Q: What is the starting design, and how does it sit? The target is a Chloroflexota protein containing the iron-sulphur cluster binding domain of the dihydroorotate dehydrogenase electron transfer subunit.

Target: MKETEAIIERIRRINSEYQHLELAVDSSLARVKPGQSILARLTASYDPYLREQWWPVGVASGKMIVERPGSERYEPGQIINVIGLVGQPFLFRRTLRNVLLVAYNSMPIPLLLTIPWLLGNNISVTLVLIGEATKYNTQHLPPEVEIVHGDEEINWPNQVMTVGWADQVFAVVARDDEGVRFAKLLERFKERRADVPSNYLFGVFQPTMTCAAGACHACMLQVREGLNLICTDGPAFDLTQVILK

Starting binder: QRFYIIFRPGDKELLILFQRLAEEIVRGRKKEVKKVAKKILELLKEVGKDYPDDEFLKEFKENFEDYVKKYQ

Structure prediction before any mutation:
Amino acid sequence: MKETEAIIERIRRINSEYQHLELAVDSSLARVKPGQSILARLTASYDPYLREQWWPVGVASGKMIVERPGSERYEPGQIINVIGLVGQPFLFRRTLRNVLLVAYNSMPIPLLLTIPWLLGNNISVTLVLIGEATKYNTQHLPPEVEIVHGDEEINWPNQVMTVGWADQVFAVVARDDEGVRFAKLLERFKERRADVPSNYLFGVFQPTMTCAAGACHACMLQVREGLNLICTDGPAFDLTQVILK
Amino acid sequence: QRFYIIFRPGDKELLILFQRLAEEIVRGRKKEVKKVAKKILELLKEVGKDYPDDEFLKEFKENFEDYVKKYQ
Repeated sequence: MKETEAIIERIRRINSEYQHLELAVDSSLARVKPGQSILARLTASYDPYLREQWWPVGVASGKMIVERPGSERYEPGQIINVIGLVGQPFLFRRTLRNVLLVAYNSMPIPLLLTIPWLLGNNISVTLVLIGEATKYNTQHLPPEVEIVHGDEEINWPNQVMTVGWADQVFAVVARDDEGVRFAKLLERFKERRADVPSNYLFGVFQPTMTCAAGACHACMLQVREGLNLICTDGPAFDLTQVILK
Repeated sequence: QRFYIIFRPGDKELLILFQRLAEEIVRGRKKEVKKVAKKILELLKEVGKDYPDDEFLKEFKENFEDYVKKYQ
């Protein structure tokens, strides 16, 4: 993990809600994998500033692409102070064919880098958008991605088939109560399959990042084996192994 | 039950110090890491007075104290 500078080279508005920033980054950051992120801030600020966690959604020609709210003001040539990469890559099964991505009352942005990686490896992808996530405009996503909308009770058409079809599932939930929402998601999956095995259903946790270096332990998460740190051991955890509630 | 620390609106100073700690660690500035860590421990002691029964905060503080000792 390194402190580096990145340069905003290009800005593309992808719809009314979001823009893509194409970042010229240190070569170490261009190797970002699904599950990894950066802590970023504009370098020109005067105060000791909190970096925000920025989720890459693509890599093109050695450039990192991040998706930011369209309301934020950026200009080409601006310098970004970056600490990264944060987190571990998602651990995909070797015989992976079908992946389900679930966004439950959280925008799916932390999951989006997964899409080009999966499709590039001929893996089928379904993205389920639930509650507030149904407002996410998906027209910029590859047409190969099946988009499904669910209801507030975490139901969607052909749910039993979709849950059984998936070899692995990666989910995000609203940050304000991740434990309750991940617990509800896990219970829904238990209702739709005979068994929820290990290495199948992963929650991607979104705490407020602090040191992101494993030093402060502010992001500690209780799992069956003991304490883990979301910033160094996560952000994805097998929900059958997390102590939920 | 808390899964990780959730920073409240009044916790901004603590958040800033932890991110400064991360910067000094990444930069390899051992003296600054120790200086920032001491400030964090002092602030955690004051915060702890407002939440004397918070076992999660106690465990968090102990783990951070151990980290600082090992950083030598």

A: Every structure and outcome here is a prediction, with no measurement behind it. The 72-residue minibinder lays helix 1 across target L50, R51 and T210, and helix 3 along target A215 to M220. Its N-terminal loop reaches target E178, A218 and L221.

Q: What does F7E do?

A: This candidate is expected to be a stronger binder and becomes the template, the design that further substitutions build on. Loop residue F7 rests against target T208 and T210, whereas glutamate has no lasting partner. Binder I6 now meets T208, and binder F18 and L21 reach target A218 and C216, so removing the ring may let other residues settle.

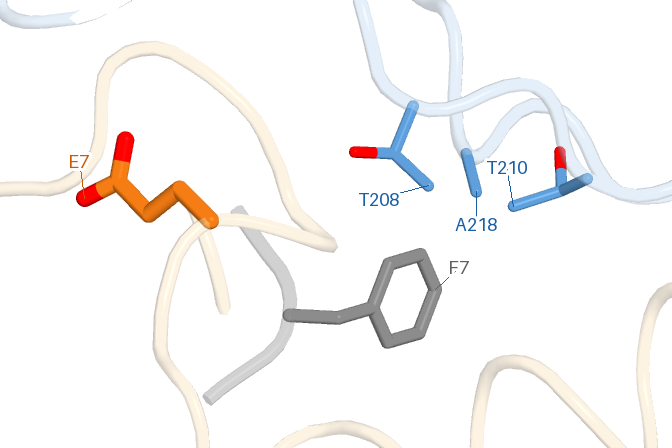
F7E beside target T208, T210 and A218, with the old side chain gray, the new one orange and target residues blue. Throughout, dashed lines are the polar contacts of just the one model drawn; only those that persist from model to model count as bonds in the text.

Q: And V26I?

A: The score is about level, so the template stays. In helix 1, the larger side chain trades target E3 for I83, while binder L21 leaves target C216.

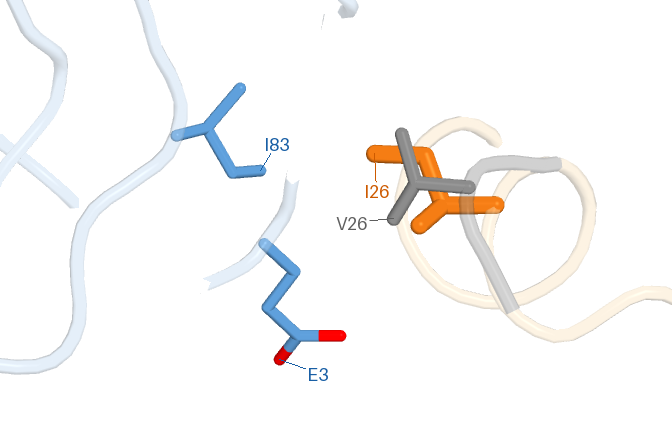
V26I with target E3 and I83.

Q: What about I16V+E23Q+Y67P?

A: Binding is expected to be much the same, and the set is dropped. In helix 1, V16 still touches target L50, while Q23 replaces salt bridges to target R41 and R51 with a hydrogen bond to R51 and contact with Y49. In helix 3, P67 keeps target A215 and adds H217. Gains and losses may cancel.

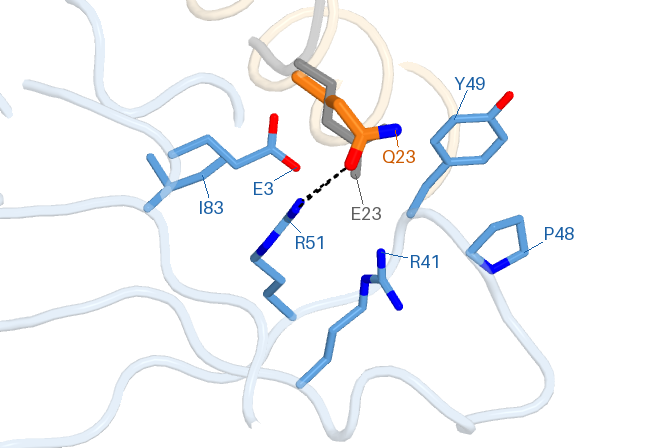
E23Q among target E3, R41, Y49 and R51.

Q: How does Y4V fare?

A: It is inferior by the score and is not kept. The loop tyrosine hydrogen-bonds to target E178 and lies against P207 and I230. Valine holds none of these, and is probably too short to offer anything in exchange.

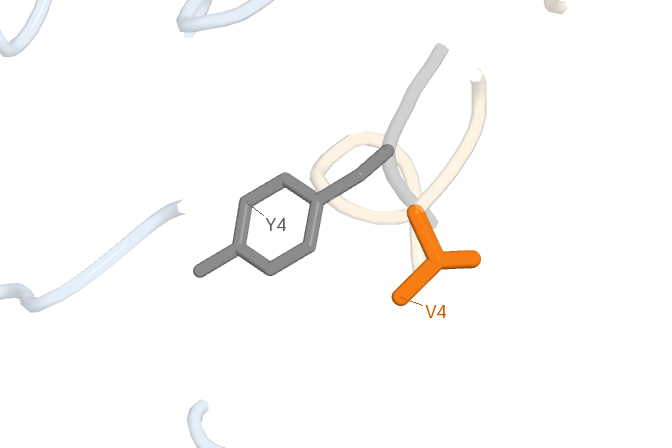
Y4V, with the old binder laid onto the new pose and no target residue near enough to draw.

Q: What happens with E59I?

A: Superior by the score, it becomes the template. The helix 3 glutamate only grazes target Q222 and L227, while isoleucine sits against L227, plausibly a better match for that nonpolar side chain. Binder N63 also gains a hydrogen bond to target H217 and contact with M220.

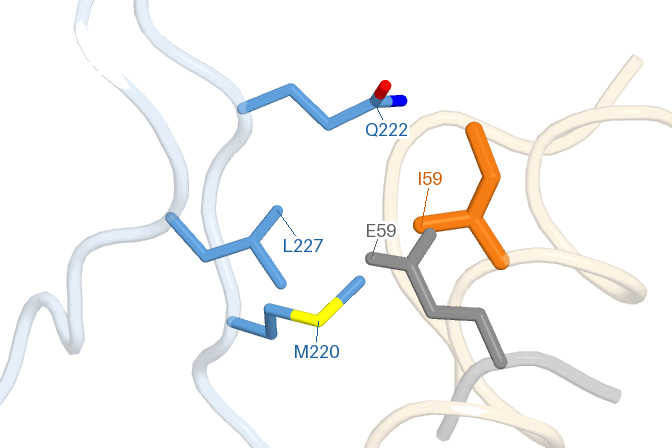
E59I near target M220, Q222 and L227.

Q: And Y4R+F18Q+A22G?

A: This candidate roughly ties with the template, which stays. R4 exchanges the tyrosine's contacts for a salt bridge to target D177. In helix 1, Q18 keeps target T210 and C216 but loses A218, and G22 only brushes target C211 and A213. The whole pose shifts, further blurring individual effects.

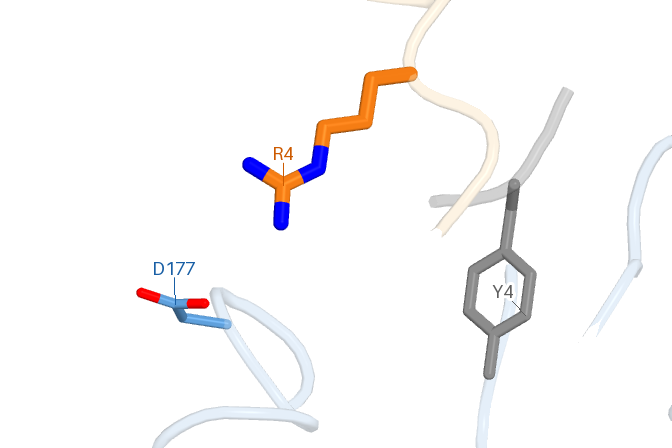
Y4R and target D177, with the old binder laid onto the new pose.

Q: What comes of L15I+Q19H+F60T?

A: It is expected to be a far weaker binder and is discarded. In helix 1, I15 loses target L50, although H19 adds contacts, including a hydrogen bond to the target M209 backbone. In helix 3, T60 largely gives up the ring's hold on target H217, A218 and M220. Lost nonpolar packing is a likely cause, but no single substitution can be blamed.

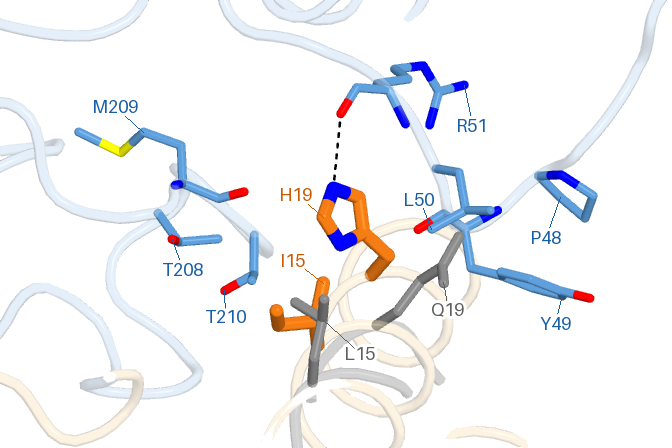
Q19H and L15I with target Y49, L50, R51, M209 and T210.

Q: How about I5F+E13P+F60K?

A: By the score it is inferior, so the template holds. Loop residue F5 loses the isoleucine's contact with target A218. Position 13 has no stable target contact either way, though proline may disturb helix 1. K60 still reaches target H217, A218 and M220, but brings a charge to a mostly nonpolar patch. Any of these could contribute.

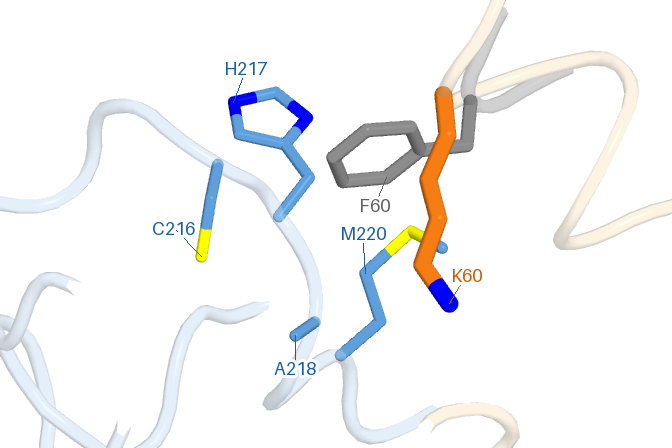
F60K by target C216, H217, A218 and M220, with the old binder laid onto the new pose.

Q: What does F3Y change?

A: Weaker binding is expected, and F3 stays. The loop tyrosine keeps target G179 and L221 and hydrogen-bonds to the K245 backbone, but loses target F205 and L244. The polar bond apparently fails to repay the lost hydrophobic contact.

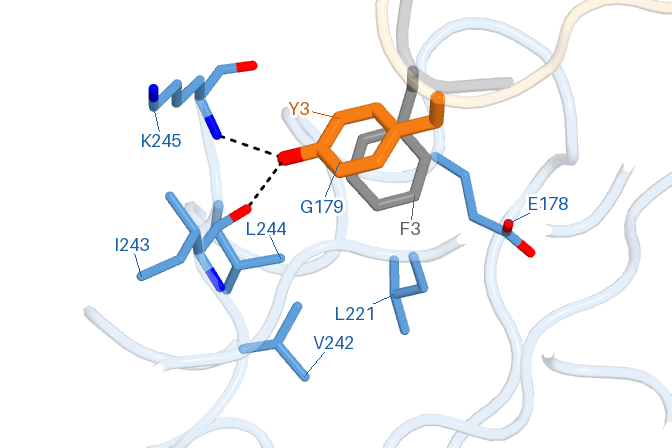
F3Y among target G179, L221, L244 and K245.

Q: And N63A?

A: This candidate is inferior by the score and is set aside. From helix 3, asparagine hydrogen-bonds to target H217 and touches M220 and L227. Alanine does neither, suggesting that the amide's reach and polarity matter.

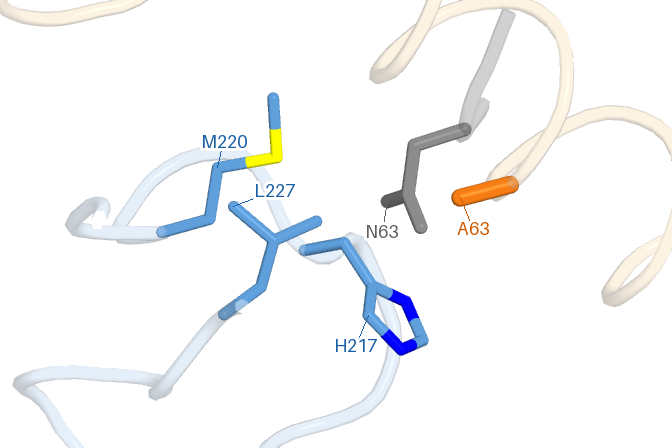
N63A with target H217, M220 and L227.

Q: What about Y4H+Q19L+R27Y?

A: It is far inferior by the score and goes no further. In the template, Y4 hydrogen-bonds to target E178, Q19 lies against target Y49 and L50, and R27 in helix 1 pairs with target E3. The candidate cannot be placed reliably, so no new contacts can explain the drop.

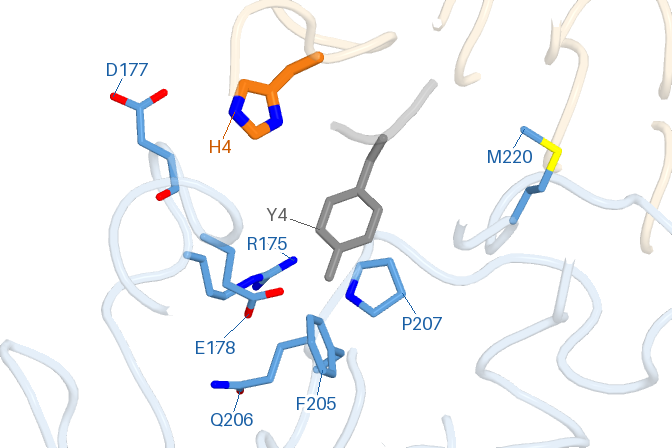
Y4H near target E178, F205 and P207, with the candidate laid onto the template's pose.

Q: How does F56Y do?

A: It is expected to be a weaker binder, so F56 remains. Either ring meets target M220 from helix 3. Elsewhere, binder I59 loses target L227 and binder L15 gains target T210, among other shifts, but the contacts give no clear explanation.

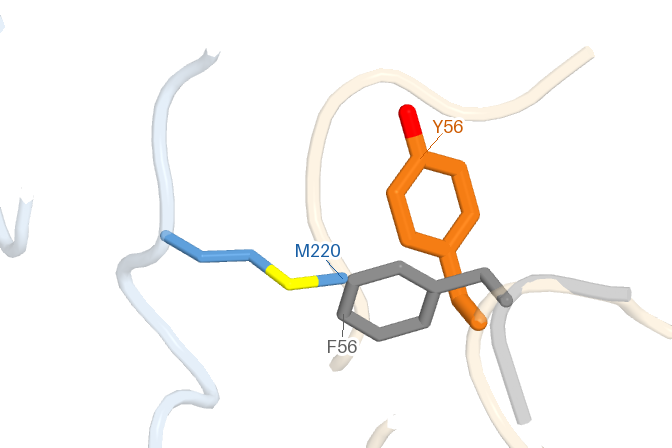
F56Y and target M220, with the old binder laid onto the new pose.

Q: What follows from I6N+A22G+Y67N?

A: Stronger binding is expected, making this the template. In the loop, N6 turns simple contact with target T208 into a hydrogen bond to its backbone. G22 loses target T210 and only skims C211. N67 hydrogen-bonds to target H217, where tyrosine bonded to the target A215 backbone. The new bonds may help, but the credit belongs to the set.

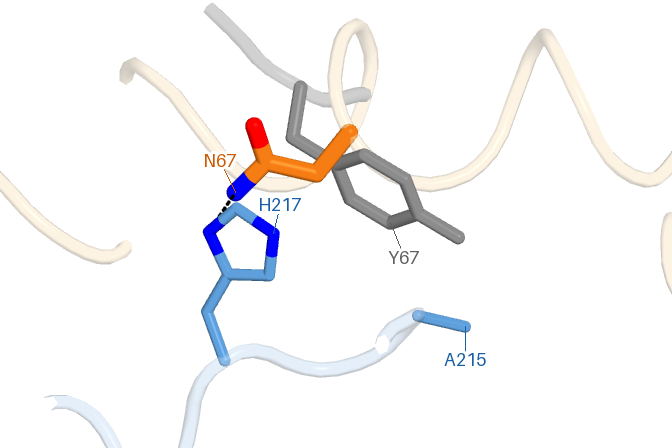
Y67N beside target A215 and H217.

Q: And L15P+F60M+F64Q?

A: The score hardly moves, and the template is unchanged. P15 largely withdraws from target L50, T208 and T210. M60 retains target H217, A218 and M220, while Q64, also in helix 3, swaps contact with target C216 for a hydrogen bond to the A215 backbone. Gains along helix 3 may offset the proline.

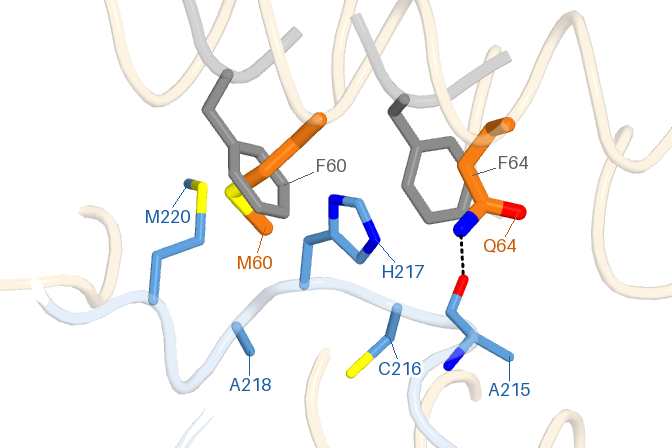
F60M and F64Q with target A215, C216, H217, A218 and M220.

Q: What does Y4R+K12L+F60M give?

A: It is superior by the score and is adopted. R4 gives up target E178, P207 and I230 and merely grazes R175 and D176, while binder R2 gains target C219, M220 and I230. Position 12 in helix 1 scarcely reaches target L50 before or after. M60 keeps target H217 and A218 but loses C216 and M220. A rearranged loop may explain the gain, though no substitution is isolated.

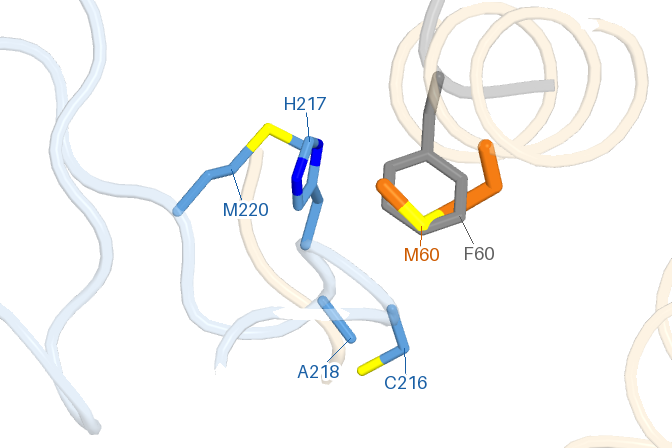
F60M near target C216, H217, A218 and M220.

Q: Which design is best overall?

A: That latest template, which is expected to be a far stronger binder than the start and has a confidently modelled interface. It carries Y4R+I6N+F7E+K12L+A22G+E59I+F60M+Y67N.

Final binder: QRFRINERPGDLELLILFQRLGEEIVRGRKKEVKKVAKKILELLKEVGKDYPDDEFLKIMKENFEDNVKKYQ

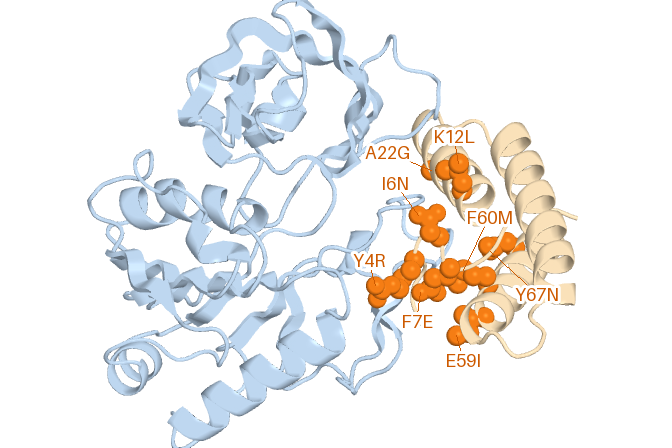
The final complex, with the target pale blue, the binder pale orange and side chains that differ from the start as orange spheres.

Q: What does this target want from a binder?

A: The predictions favor nonpolar packing edged with hydrogen bonds. In helix 1, L15, I16, F18 and L21 cover target L50, T210 and C216. Binder Q19 bonds to the target backbone at R51 and M209, and binder E23 and R27 pair with target R51 and E3. In helix 3, nonpolar F56, I59, M60 and F64 cover the target's C216 to M220 stretch, with the binder's N63 amide bonding to target H217. In the loop, R2 pairs with target E178, and F3 lies against target T208, T210 and A218.

They also favor glutamate over phenylalanine at binder position 7. They disfavor tyrosine at 3 or 56, valine at 4 and alanine at 63. Threonine or lysine at 60 and replacements for Q19 look risky too, though that evidence comes only from combined substitutions.